# Engineering an antibody Fv against a DUF4411 protein

The target is a bacterial DUF4411 domain-containing protein.

Target sequence: MSYIFDTSAFSQLFRNYYRGRFPTLWGQFDSLVQAGSITATREVAREIEDGPVATLRDWAKGQKPLFPSPAAEEGAFVSKIFAVRHFQQVIEQKKLLKGGKNADPFVIARAAVLEATVVTIEGKPKNGAKIPNICEHFKIDCVSLEGFMEREDWSF

Starting Fv, numbered sequentially along each chain: VH: QVQLVQSGAEVKKPGSSVKVSCKASGGTSSSGGTNWVRQAPGQGLEWMGGINPKIDVINYAQKFQGRVTITADKSTSTAYMELSSLRSEDTAVYYCARRDKALPLWSDALAVWGQGTTVTVSS VL: QSVLTQPPSASGTPGQRVTISCSGSSSNIGESSVNWYQQLPGTAPKLLIYDDSYRPSGVPDRFSGSKSGTSASLAISGLQSEDEADYYCAAEDSSLGALVFGGGIKLTVL

A model of the two together, with the target as the first chain:
Amino acid sequence: MSYIFDTSAFSQLFRNYYRGRFPTLWGQFDSLVQAGSITATREVAREIEDGPVATLRDWAKGQKPLFPSPAAEEGAFVSKIFAVRHFQQVIEQKKLLKGGKNADPFVIARAAVLEATVVTIEGKPKNGAKIPNICEHFKIDCVSLEGFMEREDWSF
Amino acid sequence: QVQLVQSGAEVKKPGSSVKVSCKASGGTSSSGGTNWVRQAPGQGLEWMGGINPKIDVINYAQKFQGRVTITADKSTSTAYMELSSLRSEDTAVYYCARRDKALPLWSDALAVWGQGTTVTVSS
Amino acid sequence: QSVLTQPPSASGTPGQRVTISCSGSSSNIGESSVNWYQQLPGTAPKLLIYDDSYRPSGVPDRFSGSKSGTSASLAISGLQSEDEADYYCAAEDSSLGALVFGGGIKLTVL
């Protein structure tokens, strides 16, 4: 199993599970990162840097290979996402609300190219254009953080 | 293990077109798409573009935009690269290359290469 | 004109350690993985190093890769005559939206 985490999934994990109190969880997470089973994008790293979770910011700085810039193939897939006018409009609006940054299309594109599962805490509103909506449109596997834990058979 | 087998050598006149094929066999899994890389005599490697039919994307290097057409046939596991308006400077070996899921990480590396197709453009 | 810069040639004697360099920019090596390819005369390129420093199965451990800032290096220890080949670095470039290669370096084993 290979996973692409968005900013929301990282933030929830780092905020809700302190390393000193959940050593088994973090041992398993760190193993998946070291094995290359968890990855993300440069744009996620940019959102983390501007975000409020200090332990996540500090951790992400030590994980440069986890946050590569987009490959040419990923850029091409971002263009496909933007070719759907509804998705483009919502992504651009969200970018404005987030201070000019939105990793969503890049997270989805990397998952498409790598045939990986997106991990996000975003909901799937009816007729929406959040990560789960776009993933459903393009038939990209997408789970919640709890769904990721279930697939990895995590129980604590 | 995935293998890539390319079509045979071609001799072309300036102004014509060439279409090179690249057939994948032997493996069932792949990551990313098929890339086309050329090498002029005594020169280095130059990426031309790529196609990933699973996710329906095609991209081209800016230098070749408008002259190159990359297509694929999923039913035969074959990718094609067609270069039009050939010039003597297009004399090169043309390679196809792909990622391979046998690598332990989600690498962008081109692990599998075709044998190359020599295209000679002469007046 | 290659986006990634490599010296055109290098040489060494059997048993020696040689280092092959590759210089790029923040839009490629600075934020993307570096891969290395070996090309023996008359053959297709072969993946030698991926993801800056990892060896695919079948590549001897005397080949090693490293990256610092916008530069990458391939080191070959215990140089052997069969290492005589052309070596290319490669990376994705985000400003071009393209895969880019170094110009290649011809390694001669004396």

All structures and binding outcomes here are computed predictions, not measurements.

## The CDR-H1 and CDR-H2 side

Round 1. If VH G33A is applied to the starting Fv, predicted binding stays about level. This CDR-H1 glycine only grazes target E73, and alanine does the same. There appears to be room for a methyl group but little for it to do, so the starting Fv remains the working design.

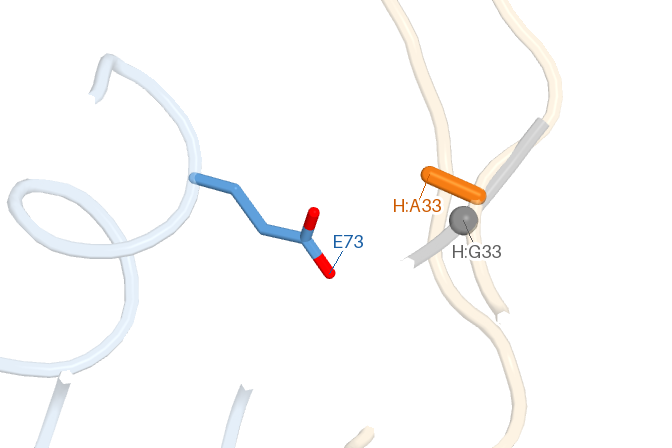
VH G33A beside target E73, with the old side chain in gray, the new one in orange and the target in blue. The close-ups each come from a single predicted structure, whose polar contacts are dashed; only those that persist from model to model count as bonds in the text.

Round 2. Consider VH D56L, which is predicted to hurt binding severely. In CDR-H2, the aspartate forms a salt bridge with target K80, and its backbone hydrogen-bonds to the same lysine. Leucine has no charge to offer, so losing the ion pair is a plausible cause. The variant cannot be placed reliably on the target, however, which leaves its contacts unknown. VH D56 stays.

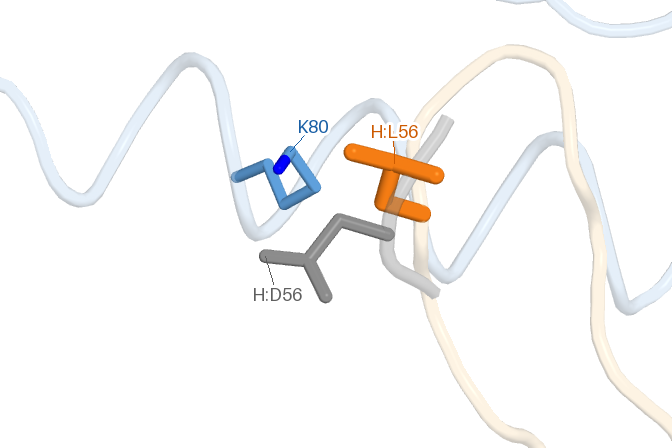
VH D56L near target K80, with the variant laid onto the earlier design's pose.

Round 3. Predicted binding after VH S30T is on par with that of the working design. The CDR-H1 serine brushes target E115, whereas threonine makes no lasting contact. The backbone hydrogen bond from VH D56 to target K80 also disappears, suggesting that this bond is dispensable. The mutation is not kept.

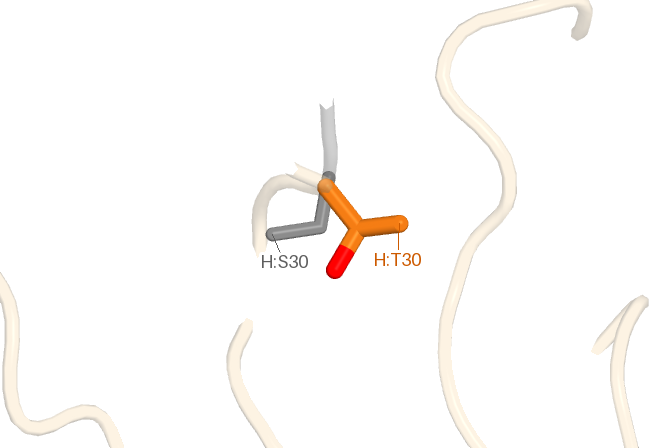
VH S30T, with no target residue near enough to be drawn.

Round 4. The VH I55V/V57I/I58P/K101E change greatly weakens predicted binding. In the working design, VH I55 rests against target F77, A112 and V113, with a backbone hydrogen bond to K80, while VH V57 lies against target A76, F77 and K80. VH I58 only skims target A76, and VH K101, in CDR-H3, has no consistent partner.

The variant has no dependable modeled position. Shortening VH I55 may loosen hydrophobic packing, and proline may distort CDR-H2, but the effects of the four mutations cannot be separated. All are set aside.

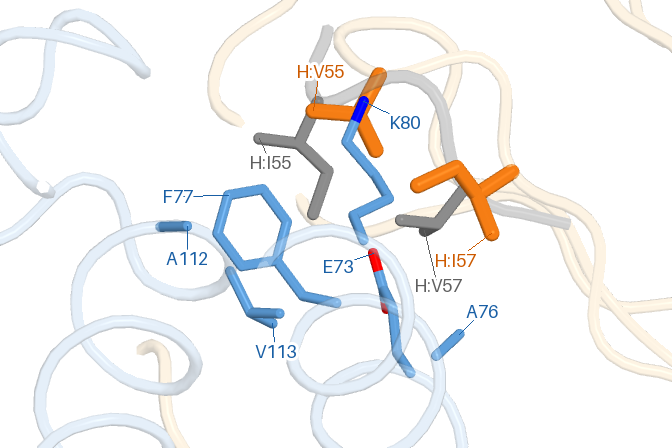
VH I55V/V57I, overlaid on the earlier design's pose, with target E73, A76, F77, K80, A112 and V113.

## CDR-H3 and CDR-L1

Round 5. Following VH W106L, the Fv is expected to bind about as tightly as the working design. The CDR-H3 tryptophan lies against target S2, G36 and L114, while the smaller leucine meets target T39 instead. The large indole ring therefore seems unnecessary here, but replacing it brings no gain, and the working design is unchanged.

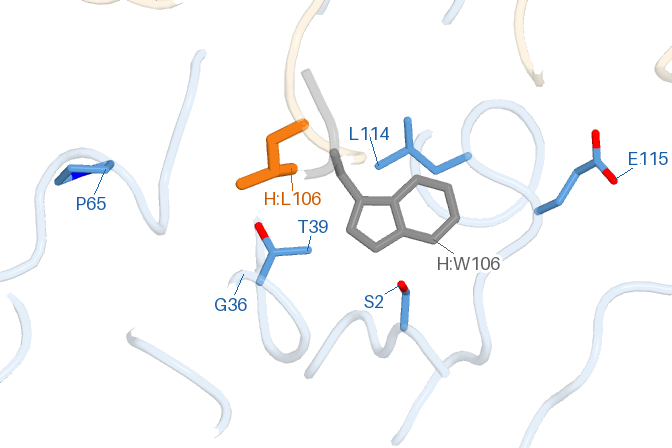
VH W106L among target S2, G36, T39, P65, L114 and E115.

Round 6. For VL S32Y, the prediction is enhanced binding. The CDR-L1 serine hydrogen-bonds to target S69. Tyrosine settles against target S69 and P70 and hydrogen-bonds to the P70 backbone, so it probably helps by adding packing surface while still supplying a polar contact.

Nearby, VL E31 trades its backbone-to-backbone hydrogen bond with target S69 for a different hydrogen bond to that residue. VH N59 loses its packing against target A72, and VL S94 its hydrogen bond to target R42. Despite these losses, VL S32Y enters the working design.

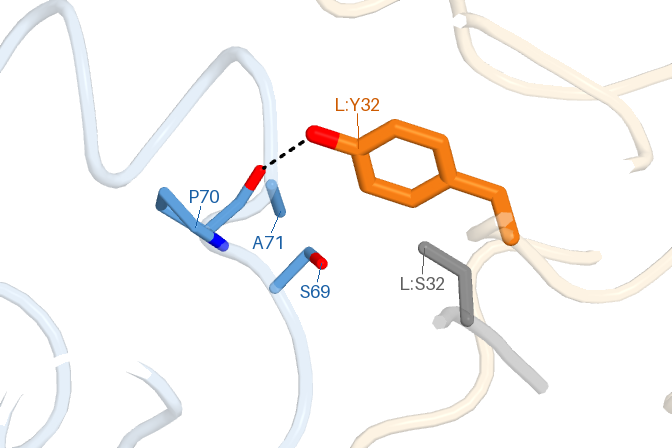
VL S32Y beside target S69, P70 and A71.

Round 7. If VH D108Y is introduced, predicted binding goes up. The CDR-H3 aspartate has no stable contact with the target. Tyrosine reaches target A71, E74, V113 and L114 and forms a hydrogen bond to E74. Its ring suits the nonpolar side chains of this patch, and its hydroxyl suits the carboxylate. Removing a negative charge near that glutamate may also help. VH D108Y joins VL S32Y in the working design.

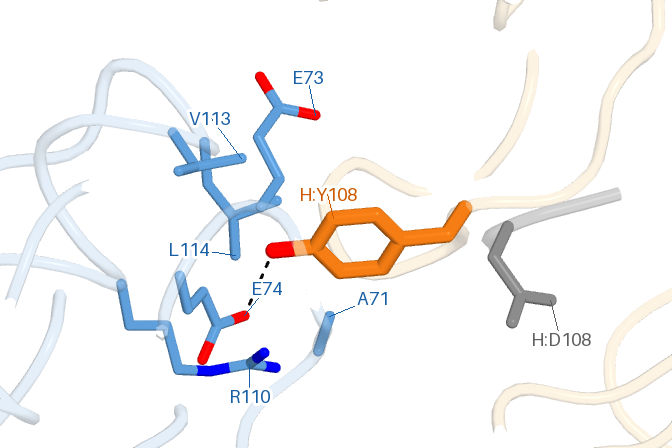
VH D108Y with target A71, E73, E74, R110, V113 and L114.

## The surface around target V113

Round 8. Consider VH K54R, which leaves predicted binding essentially unchanged. Both lysine and arginine at this CDR-H2 position lie against target E115 and form a salt bridge with it. Arginine adds hydrogen bonds to the backbone of target A112 and V113, so the contacts alone do not explain the flat result. The new bonds may merely replace bonds to water. VH K54 is retained.

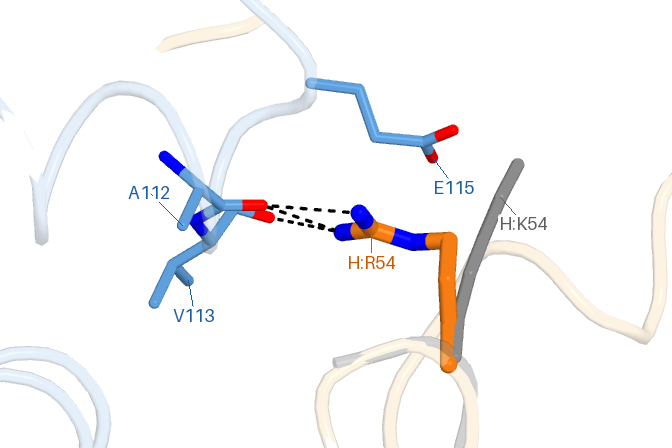
VH K54R beside target A112, V113 and E115.

Round 9. Predicted binding after VH Y108R is worse than that of the working design. Arginine keeps the contact with target A71 and forms a salt bridge with E74, and VH N59 regains its packing against target A72. However, arginine gives up target V113 and L114 and brings a positive charge close to target R110. Lost packing and repulsion probably outweigh the new ion pair, and the tyrosine stays.

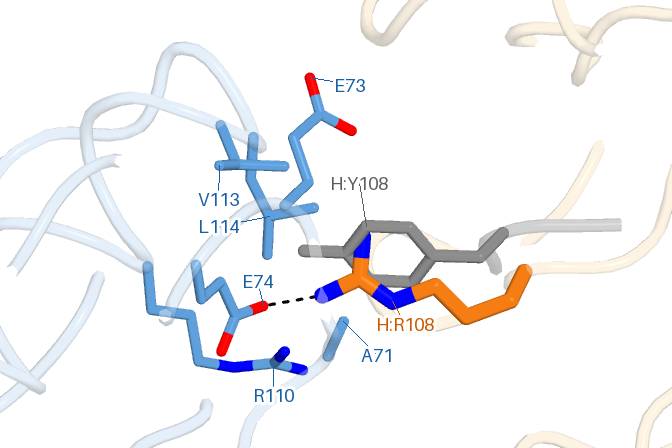
VH Y108R with target A71, E73, E74, R110, V113 and L114.

Round 10. The VH K54R/I55H/L105G/Y108G change sharply reduces predicted binding. Beforehand, VH K54 pairs with target E115, VH I55 covers target F77, A112 and V113, VH L105 touches target S2, and VH Y108 occupies the patch beside target E74.

No trustworthy arrangement emerges for the variant. The glycines remove packing side chains and may make CDR-H3 more flexible, while histidine brings polarity to a hydrophobic site. VH K54R was neutral alone, so suspicion falls on the other three mutations, without singling one out. None of the four is kept.

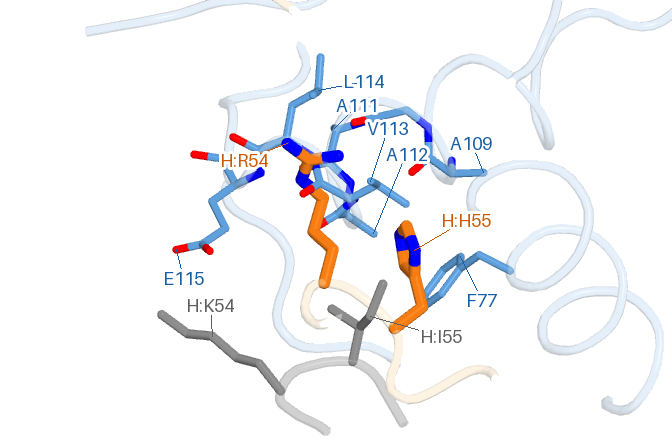
VH K54R/I55H, superimposed on the earlier design's pose, with target F77 and A109 through E115.

## The surface around target A71 and A72

Round 11. Following VL A98M, the Fv is predicted to hold the target about as tightly as the working design does. Alanine in CDR-L3 makes only glancing contact with target A72, and the longer methionine achieves no more. Extra length seems to be of little use when it finds no surface to cover. VL A98 remains.

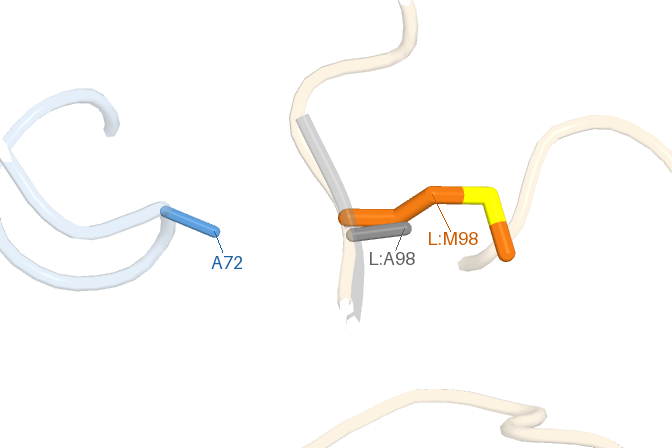
VL A98M beside target A72.

Round 12. For VH Y108N, the prediction is reduced binding. Tyrosine spans target A71, E74, V113 and L114, whereas asparagine maintains no contact with the target. Its amide can form hydrogen bonds, but the side chain is probably too short to reach target E74 or cover the nonpolar residues. The mutation is dropped.

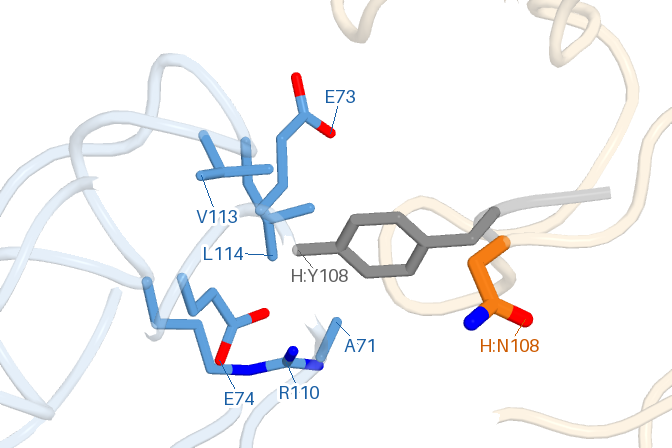
VH Y108N with target A71, E73, E74, R110, V113 and L114.

Round 13. If VH Y108F is applied, predicted binding goes down. Phenylalanine still meets target A71 and V113, but it loses the hydrogen bond to E74 and the packing against E74 and L114. VH L105 also loses contact with target S2. Because the two side chains differ only by a hydroxyl, the comparison suggests that this group both bonds to the glutamate and helps seat the ring. The working design keeps VH Y108.

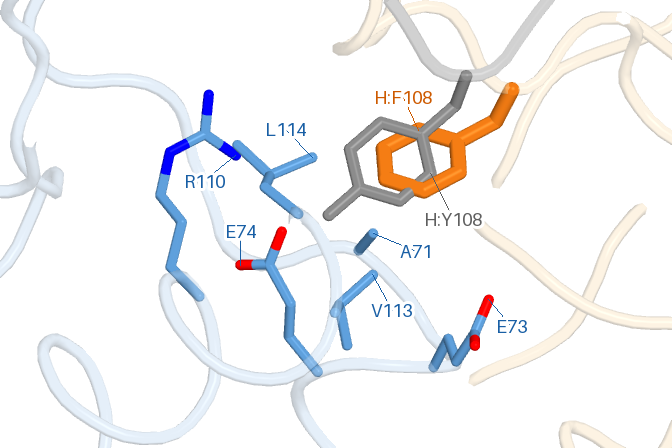
VH Y108F with target A71, E73, E74, R110, V113 and L114.

## The patches at target F77 and G36

Round 14. Consider VH I55W/V57I/L105P/W106Y, which is predicted to improve binding. In CDR-H2, VH W55 retains the isoleucine's contacts with target F77 and A112 and reaches F138 in place of V113. It also hydrogen-bonds to the target A112 backbone and, through its own backbone, to target K80. VH I57 keeps the valine's contacts with target A76, F77 and K80 and adds E73.

In CDR-H3, VH P105 rests on target G36, whereas leucine touched S2. VH Y106 meets target L114, whereas tryptophan in the working design touched G36. Salt bridges appear between VH R99 and target E73 and between VH K101 and target E115, while VH K54 loses both its packing and its salt bridge with E115.

Fuller packing around target F77 and a reshaped CDR-H3 are both plausible causes, but no single mutation can take the credit. VH V57I also belonged to the unfavorable set in round 4, which shows how little a combined result says about one member. All four mutations are carried forward.

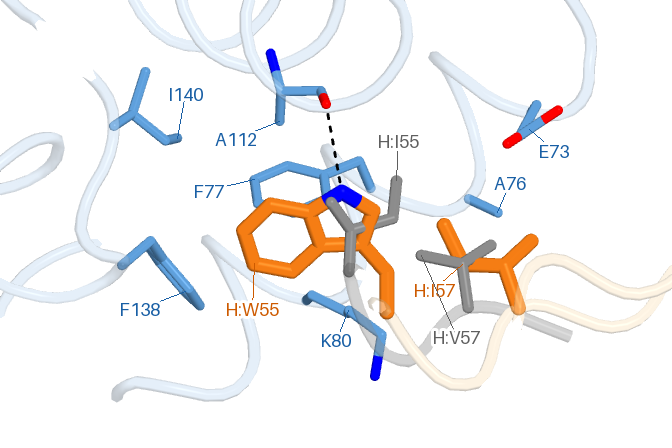
VH I55W/V57I with target E73, A76, F77, K80, A112, F138 and I140.

## The whole interface

The best design combines VH I55W/V57I/L105P/W106Y/D108Y with VL S32Y. It is predicted to bind far better than the starting Fv, and its interface is modeled with confidence.

Final sequence: VH: QVQLVQSGAEVKKPGSSVKVSCKASGGTSSSGGTNWVRQAPGQGLEWMGGINPKWDIINYAQKFQGRVTITADKSTSTAYMELSSLRSEDTAVYYCARRDKALPPYSYALAVWGQGTTVTVSS VL: QSVLTQPPSASGTPGQRVTISCSGSSSNIGEYSVNWYQQLPGTAPKLLIYDDSYRPSGVPDRFSGSKSGTSASLAISGLQSEDEADYYCAAEDSSLGALVFGGGIKLTVL

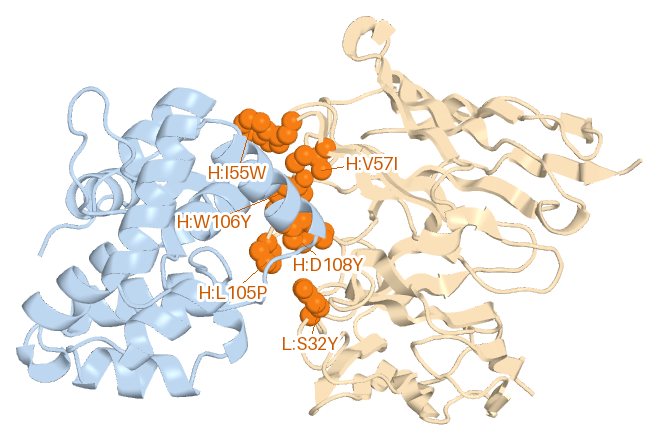
The whole final complex, with the target in pale blue, the Fv in pale orange and side chains that differ from the start as orange spheres.

The predictions favor aromatic side chains that pack and hydrogen-bond at once. The clearest case is VH position 108, where tyrosine covers target A71, V113 and L114 while bonding to E74, and outperforms aspartate, arginine, asparagine and phenylalanine. Tyrosine is also favored over serine at VL position 32, against target S69 and P70. The bulky hydrophobic pair VH W55 and I57 suits the surface around target F77, although it is supported only as part of a set with VH P105 and Y106.

Complementary polar groups surround these contacts in the final model. VH N52 and R99 engage target E73, VH S31 and K101 engage target E115, VL E31 pairs with target R42, and VL E92 bonds to the target A72 backbone. Aspartate remains the safer choice over leucine at VH position 56, although its salt bridge to target K80 is not among the final contacts.

The predictions disfavor removing the hydroxyl or ring of VH Y108, or putting a positive charge there, close to target R110. They also counsel caution with combinations that shrink or polarize the packing residues of CDR-H2 and CDR-H3. At marginal contacts such as VH S30, VH G33 and VL A98, the substitutions tried offer no predicted gain.